The target is an SRPBCC family protein from Alphaproteobacteria.

Target sequence: MIYHEHTRSIDATPEEVWSVLGRFMHIDEFAPEVKSVDALTDGADGRGSKRRCHFENGTSLVEEVIDWQANRGYTVRLSEMAAMPLREANAGIAIEPLARGRSKVRRGMQYRVKYGPLG

Starting binder: MSRKEKILEKMIEIVMKDSDDVDEKLKEIVEEVKDDDDEEFKEIVENFYKNGVFPVKFATSGGIIVLFAIFNR

The predicted pose of the binder on its target:
Amino acid sequence: MIYHEHTRSIDATPEEVWSVLGRFMHIDEFAPEVKSVDALTDGADGRGSKRRCHFENGTSLVEEVIDWQANRGYTVRLSEMAAMPLREANAGIAIEPLARGRSKVRRGMQYRVKYGPLG
Amino acid sequence: MSRKEKILEKMIEIVMKDSDDVDEKLKEIVEEVKDDDDEEFKEIVENFYKNGVFPVKFATSGGIIVLFAIFNR
């Protein structure tokens, strides 16, 4: 599996950052690539929550939460990835507390592309 | 790693680096494989070029810059 991520330091506590990121069904409010979200599950967000993200270019994918740690992040499994040539992919966000009420936020994807030996 | 696998990983890496020349670099790969005998592979490469940039950007960096702007006024 290959992994790529981006990282930023943010002048907010993990709890403050989570007040935005923890709203799983509302990622279109702050991710510029996402035009809209369909909530595919009901109830409180957490493990097993599913969303369909519709991108500005008209494509979509499905994300299902497989790990959820309030104020620390989550991991999703990607599926219905018609535009990406991936055999499997997980993506996630992690929030690490820093000194003086700051946070380090990581966002990334771990994946395997098509045409592998067992593909 | 197969040639096709390497090409697909290169395309994803180009998008993740998010340079000013992503479109041009991806076009070069589409042209490079244009004469390949494998029609399914060519369709996968073309489809990624046309449609895959936003999903990859979202999965690897989506929203993190806006979070920075929200909190780092």
């Amino acid at each position: 599996m290959i992994y790529h991520e981006h990282t930023r330091s943010i002048d907010a506590t993990p709890e403050e950052v989570w007040s935005v990121l923890g709203r799983f069904m509302h990622i279109d409010e702050f991710a510029p690539e996402v035009k809209s979200v369909d909530a595919l599950t009901d109830g409180a967000d957490g493990r097993g929550s599913k969303r369909r993200c519709h991108f500005e270019n008209g494509t979509s994918l499905v994300e299902e939460v497989i790990d959820w740690q309030a104020n620390r992040g989550y991991t999703v499994r990607l599926s219905e990835m018609a535009a990406m040539p991936l055999r499997e992919a997980n993506a996630g966000i992690a929030i690490e507390p820093l000194a003086r009420g700051r946070s380090k936020v990581r966002r990334g994807m771990q994946y395997r592309v098509k045409y592998g030996p067992l593909g | 790693m197969s040639r096709k696998e390497k090409i697909l990983e290169k395309m994803i890496e180009i998008v993740m680096k998010d340079s000013d020349d992503v479109d041009e670099k991806l076009k070069e790969i589409v042209e490079e494989v244009k004469d390949d005998d494998d029609e399914e592979f060519k369709e996968i490469v073309e489809n990624f070029y046309k449609n895959g940039v936003f999903p990859v950007k979202f999965a690897t960096s989506g929203g993190i810059i806006v979070l920075f702007a929200i909190f780092n006024r």

Every structure and binding effect here is a model's informed guess, not a measurement.

## Trial 1

We begin with Phe41Glu and Asn47Asp in the binder's third helix: against the starting design, predicted binding is worse. Position 41 lets go of target Tyr115, and position 47 trades a hydrogen bond to target Ala82's backbone for contact with Ala83. Either loss could matter.

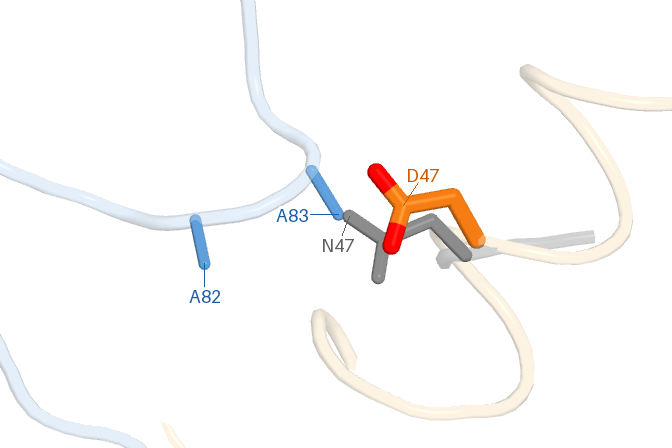
Asn47Asp beside target Ala82 and Ala83, with the old side chain gray, the new orange and the target blue. Throughout, dashed lines are the polar contacts of just the one model drawn; the discussion ignores those that don't recur across predictions.

## Trial 2

Phe71Val, compared with the running best, is predicted to reduce affinity. In the binder's fourth helix, phenylalanine rests against target Ile10, Ala12, Glu16, Val17 and Val20. Valine makes no lasting contact and the binder shifts, suggesting that the ring is an anchor.

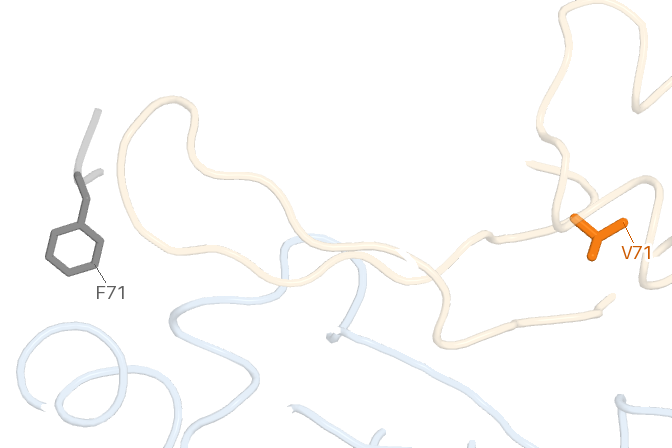
Phe71Val, with the old binder overlaid on the new pose.

## Trial 3

Relative to the running best, Ile12Val with Thr60Phe weakens the modelled association. Binder Val12, in the first helix, keeps target Tyr111 and adds Pro85. Binder Phe60, in the third, lies along target His4, Glu5 and His6, without threonine's Met109 contact or backbone hydrogen bond to His6. We cannot separate their effects.

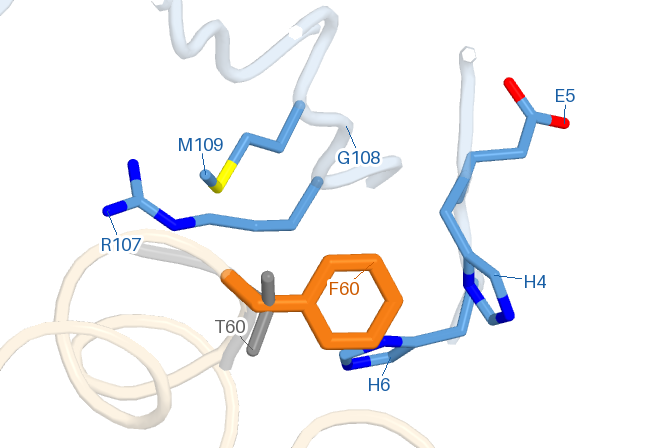
Thr60Phe near target His4, Glu5, His6 and Met109.

## Trial 4

With Met16Tyr and Ile64Leu, the computed association seems to improve greatly. Tyr16, in the binder's first helix, leaves target Tyr111, lies along His4, Glu5 and His6, and hydrogen-bonds to Glu5's backbone. Leu64, in its fourth helix, exchanges target Arg106 for His6 and Arg107. Together they may grip the target's strands more snugly, and we carry both forward.

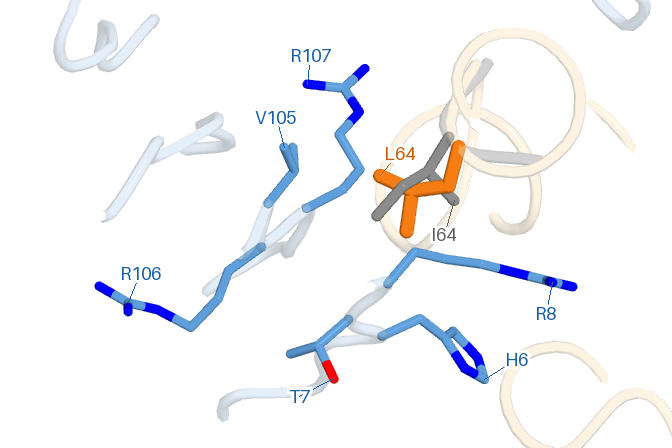
Ile64Leu among target His6, Thr7, Arg8, Val105, Arg106 and Arg107.

## Trial 5

Next, Ser2Glu and Lys4Thr against the running best: the prediction is worse. Binder position 2 holds no stable contact either way, while shortening Lys4 removes its contact with target Tyr115. Binder Phe41 also loses that tyrosine, so a looser hold on this target loop may be responsible.

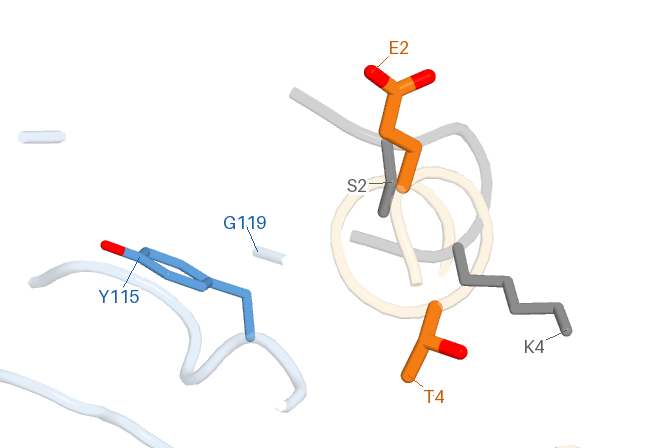
Lys4Thr and Ser2Glu with target Tyr115 and Gly119.

## Trial 6

Thr60Tyr is predicted to reduce affinity sharply from the running best. The ring touches target His6, Gly108 and Met109, but the backbone-to-backbone hydrogen bond with His6 disappears. As with phenylalanine earlier, bulk here may keep the backbones apart.

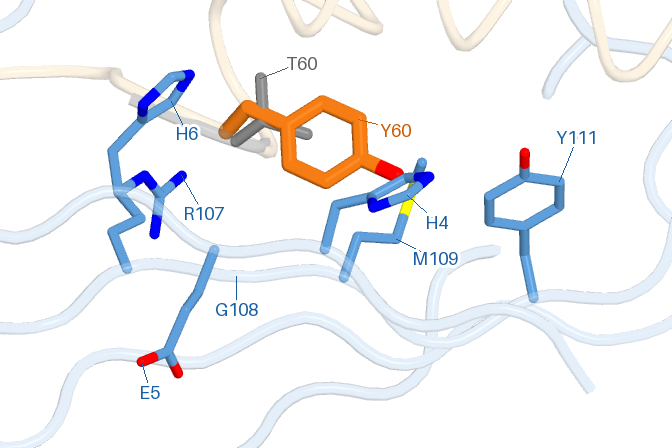
Thr60Tyr near target His6, Gly108 and Met109.

## Trial 7

Relative to the running best, Ile12Ser with Leu64Met greatly weakens the predicted association. Previously, binder Ile12 met target Tyr111, and binder Leu64 lay across the strands bearing target His6 and Val105. The variant cannot be placed reliably, so we have no new contacts to interpret.

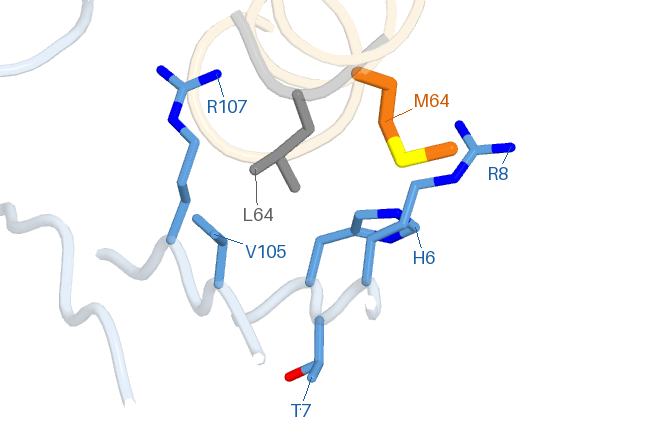
Leu64Met with target His6, Thr7, Arg8, Val105 and Arg107.

## Trial 8

With Pro55Val, in the binder's third helix, the modelled association seems to deteriorate badly. Proline touches target Phe55 and Met84; valine loses Met84, though its backbone gains a hydrogen bond to target Arg107. Neighbouring binder residues shed contacts too, suggesting that proline helps shape this stretch.

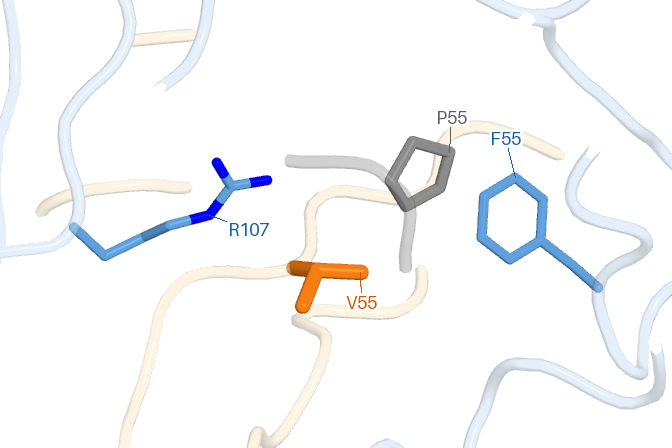
Pro55Val near target Phe55 and Arg107, with the old binder overlaid on the new pose.

## Trial 9

Now Phe58Tyr against the running best: predicted binding is better. This third-helix ring sits among target Ile27, Ala31, Val34 and Phe55. Tyrosine keeps those neighbours, loses Cys53, and adds hydrogen bonds to target Arg51 and Glu63. Its hydroxyl plausibly satisfies the polar part of an otherwise greasy pocket. We carry Tyr58 forward.

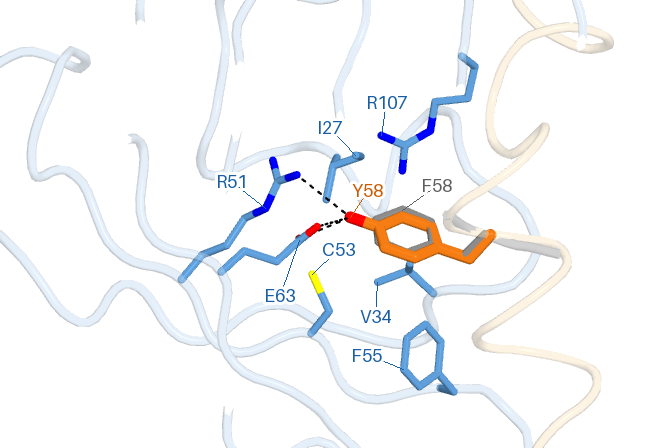
Phe58Tyr among target Ile27, Val34, Arg51, Phe55 and Glu63.

## Trial 10

Pro55Gln with Ile65Asp, compared with the running best, is predicted to roughly preserve affinity. Glutamine retains proline's partners, reaches target Leu61, and hydrogen-bonds to target Thr59 and the backbone of Ser60. In the binder's fourth helix, Asp65 forms a salt bridge with target Arg8, which isoleucine only grazes. These additions bring no net gain, so neither mutation is kept.

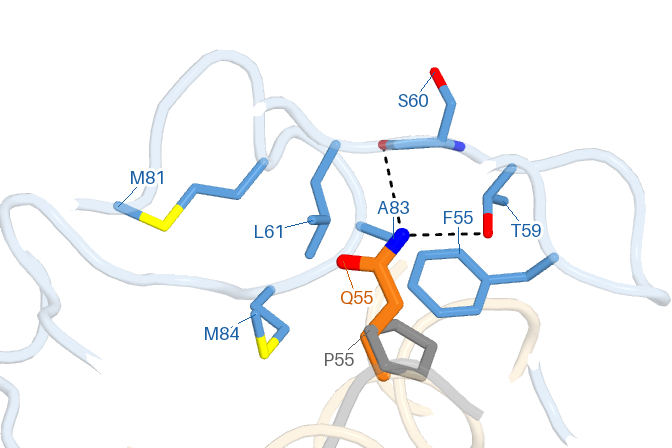
Pro55Gln near target Phe55, Thr59, Ser60, Leu61 and Met84.

## Trial 11

Relative to the running best, Pro55Gln alone weakens the computed association. Glutamine makes the same new hydrogen bonds, which apparently cannot repay the loss of proline. Comparing this with the previous trial suggests that binder Asp65 compensates there, perhaps through its salt bridge.

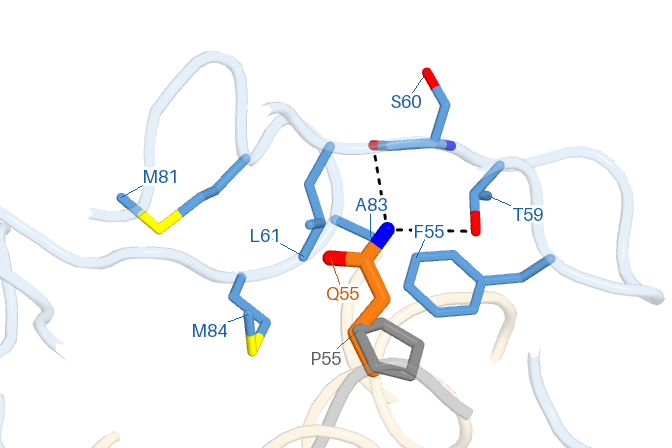
Pro55Gln alone, beside target Phe55, Thr59, Ser60, Leu61 and Met84.

## Trial 12

With Ile44Val and Phe54Ile, both in the binder's third helix, the predicted association seems to hold. Val44 still meets target Pro85 and Tyr115, while Ile54 keeps target Glu33, Phe55 and Asn57 but loses Glu56. Smaller hydrophobic side chains appear adequate, though the running best stays unchanged.

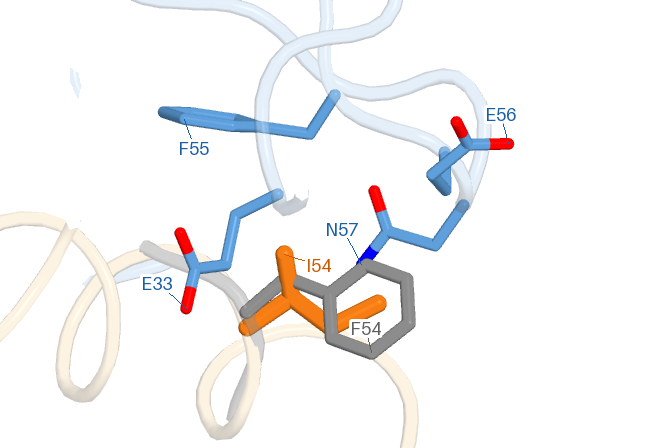
Phe54Ile beside target Glu33, Phe55, Glu56 and Asn57.

## Trial 13

Take Phe68Asp against the running best: the prediction is worse. This fourth-helix ring covers target Arg8 and Ile10, whereas aspartate scarcely reaches either. A negative charge near arginine apparently does not replace that broad nonpolar contact.

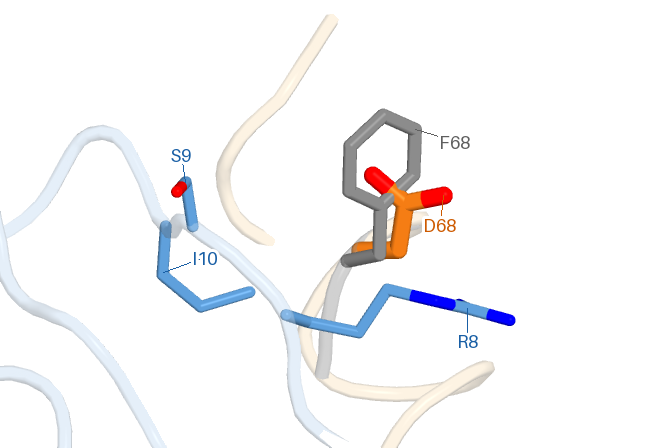
Phe68Asp beside target Arg8, Ser9 and Ile10.

## Trial 14

Ile12Val alone, compared with the running best, is predicted to reduce affinity greatly. Both side chains touch target Tyr111. Binder Glu5 and Leu8 lose contacts with the target's Tyr115 loop, but that also happens without penalty in trial 12. The contacts do not explain so large a drop.

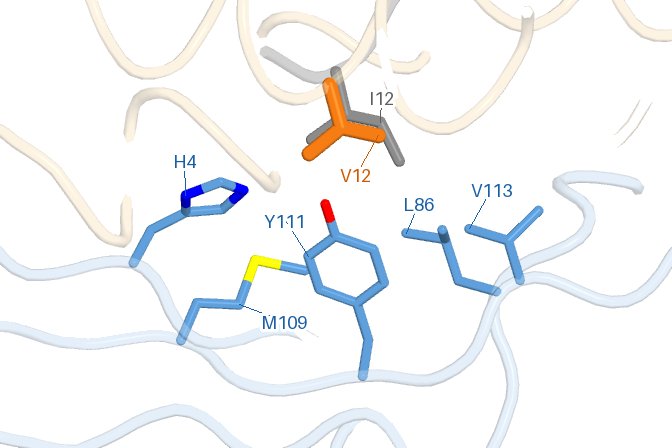
Ile12Val among target His4, Leu86, Met109, Tyr111 and Val113.

## Trial 15

Relative to the running best, Ala59Leu weakens the modelled association. From the binder's third helix, alanine touches target Met109; leucine also reaches Leu78 and Met84. Notice that more contact need not help: the larger side chain may crowd this space.

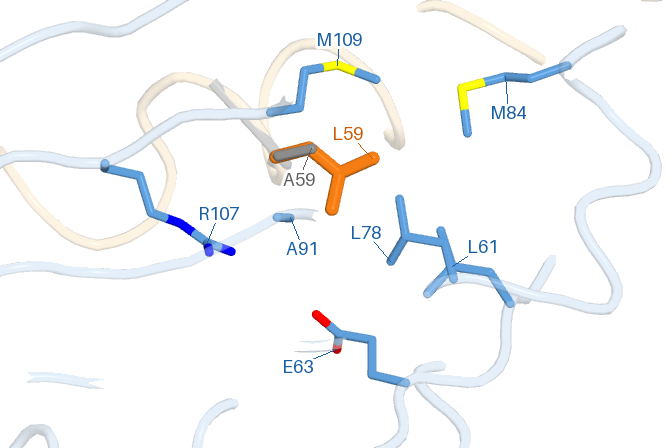
Ala59Leu near target Leu78, Met84 and Met109.

## Trial 16

With Phe54Ile and Gly63Ile, the computed association seems to deteriorate severely. Binder Ile54 behaves as in trial 12, so suspicion falls on loop position 63. There, glycine skims target Phe30, Ala31 and Pro32, while isoleucine brushes Ile93 and Arg107 instead. The binder's loop may need glycine's flexibility.

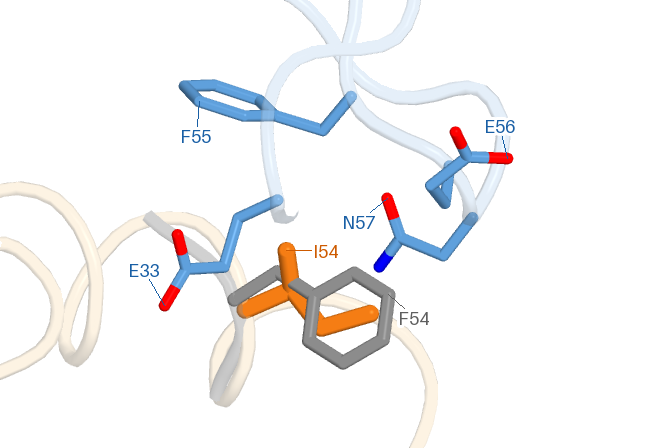
Phe54Ile with target Glu33, Phe55, Glu56 and Asn57.

## Trial 17

Consider Ile12Lys and Phe48Tyr against the running best: predicted binding is far worse. The original residues meet target Tyr111 and Pro85, respectively. Added charge or polarity may suit those surfaces poorly, but the variant has no trustworthy bound arrangement to confirm this.

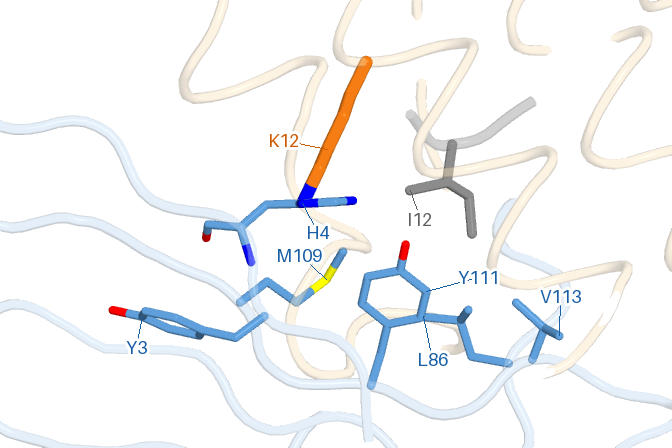
Ile12Lys near target His4, Met109 and Tyr111, with the variant overlaid on the earlier pose.

## Trial 18

Ile44Val alone, compared with the running best, is predicted to leave affinity about the same. Valine keeps target Pro85 but loses Tyr115, so that particular contact looks dispensable. The mutation is not kept.

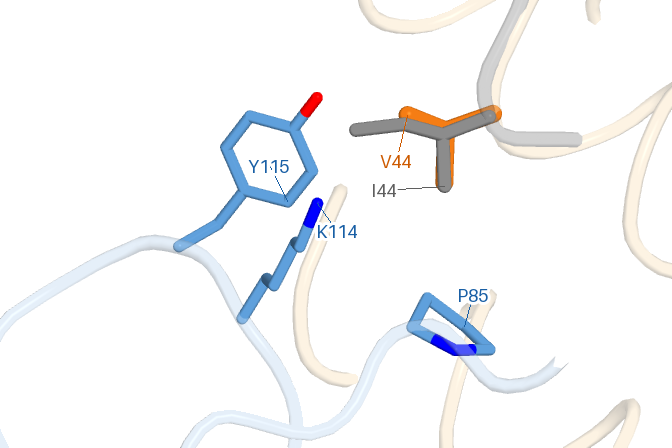
Ile44Val beside target Pro85, Lys114 and Tyr115.

## What this target wants

The best design overall carries Met16Tyr, Phe58Tyr and Ile64Leu, and is predicted to bind far better than the start, with a confidently modelled interface.

Final binder: MSRKEKILEKMIEIVYKDSDDVDEKLKEIVEEVKDDDDEEFKEIVENFYKNGVFPVKYATSGGLIVLFAIFNR

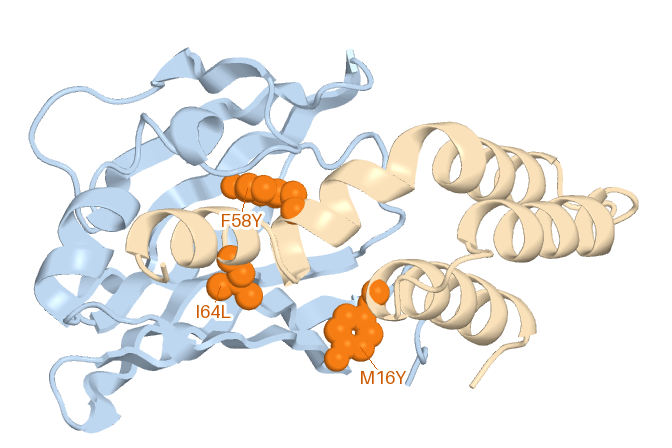
The final complex, with the target pale blue, the binder pale orange, and Met16Tyr, Phe58Tyr and Ile64Leu as orange spheres.

The predictions favor tyrosine at binder position 58, combining hydrophobic packing with hydrogen bonds to target Arg51 and Glu63. They favor binder Tyr16 and Leu64, introduced only as a pair, along the target's His6 strand, and large nonpolar rings at binder positions 68 and 71, around target Ile10.

Elsewhere in the binder, they favor isoleucine at 12, proline at 55, compact alanine and threonine at 59 and 60, and probably glycine at 63. Binder Lys4 and Phe41 seem worth keeping against target Tyr115, although that evidence comes from paired mutations. Binder positions 44 and 54 tolerate smaller hydrophobic residues, and aspartate at 65 may help opposite target Arg8.

Finally, the predictions advise against removing the fourth helix's anchoring rings, adding bulk at 59 or 60, or trimming Ile12 by even a methyl group.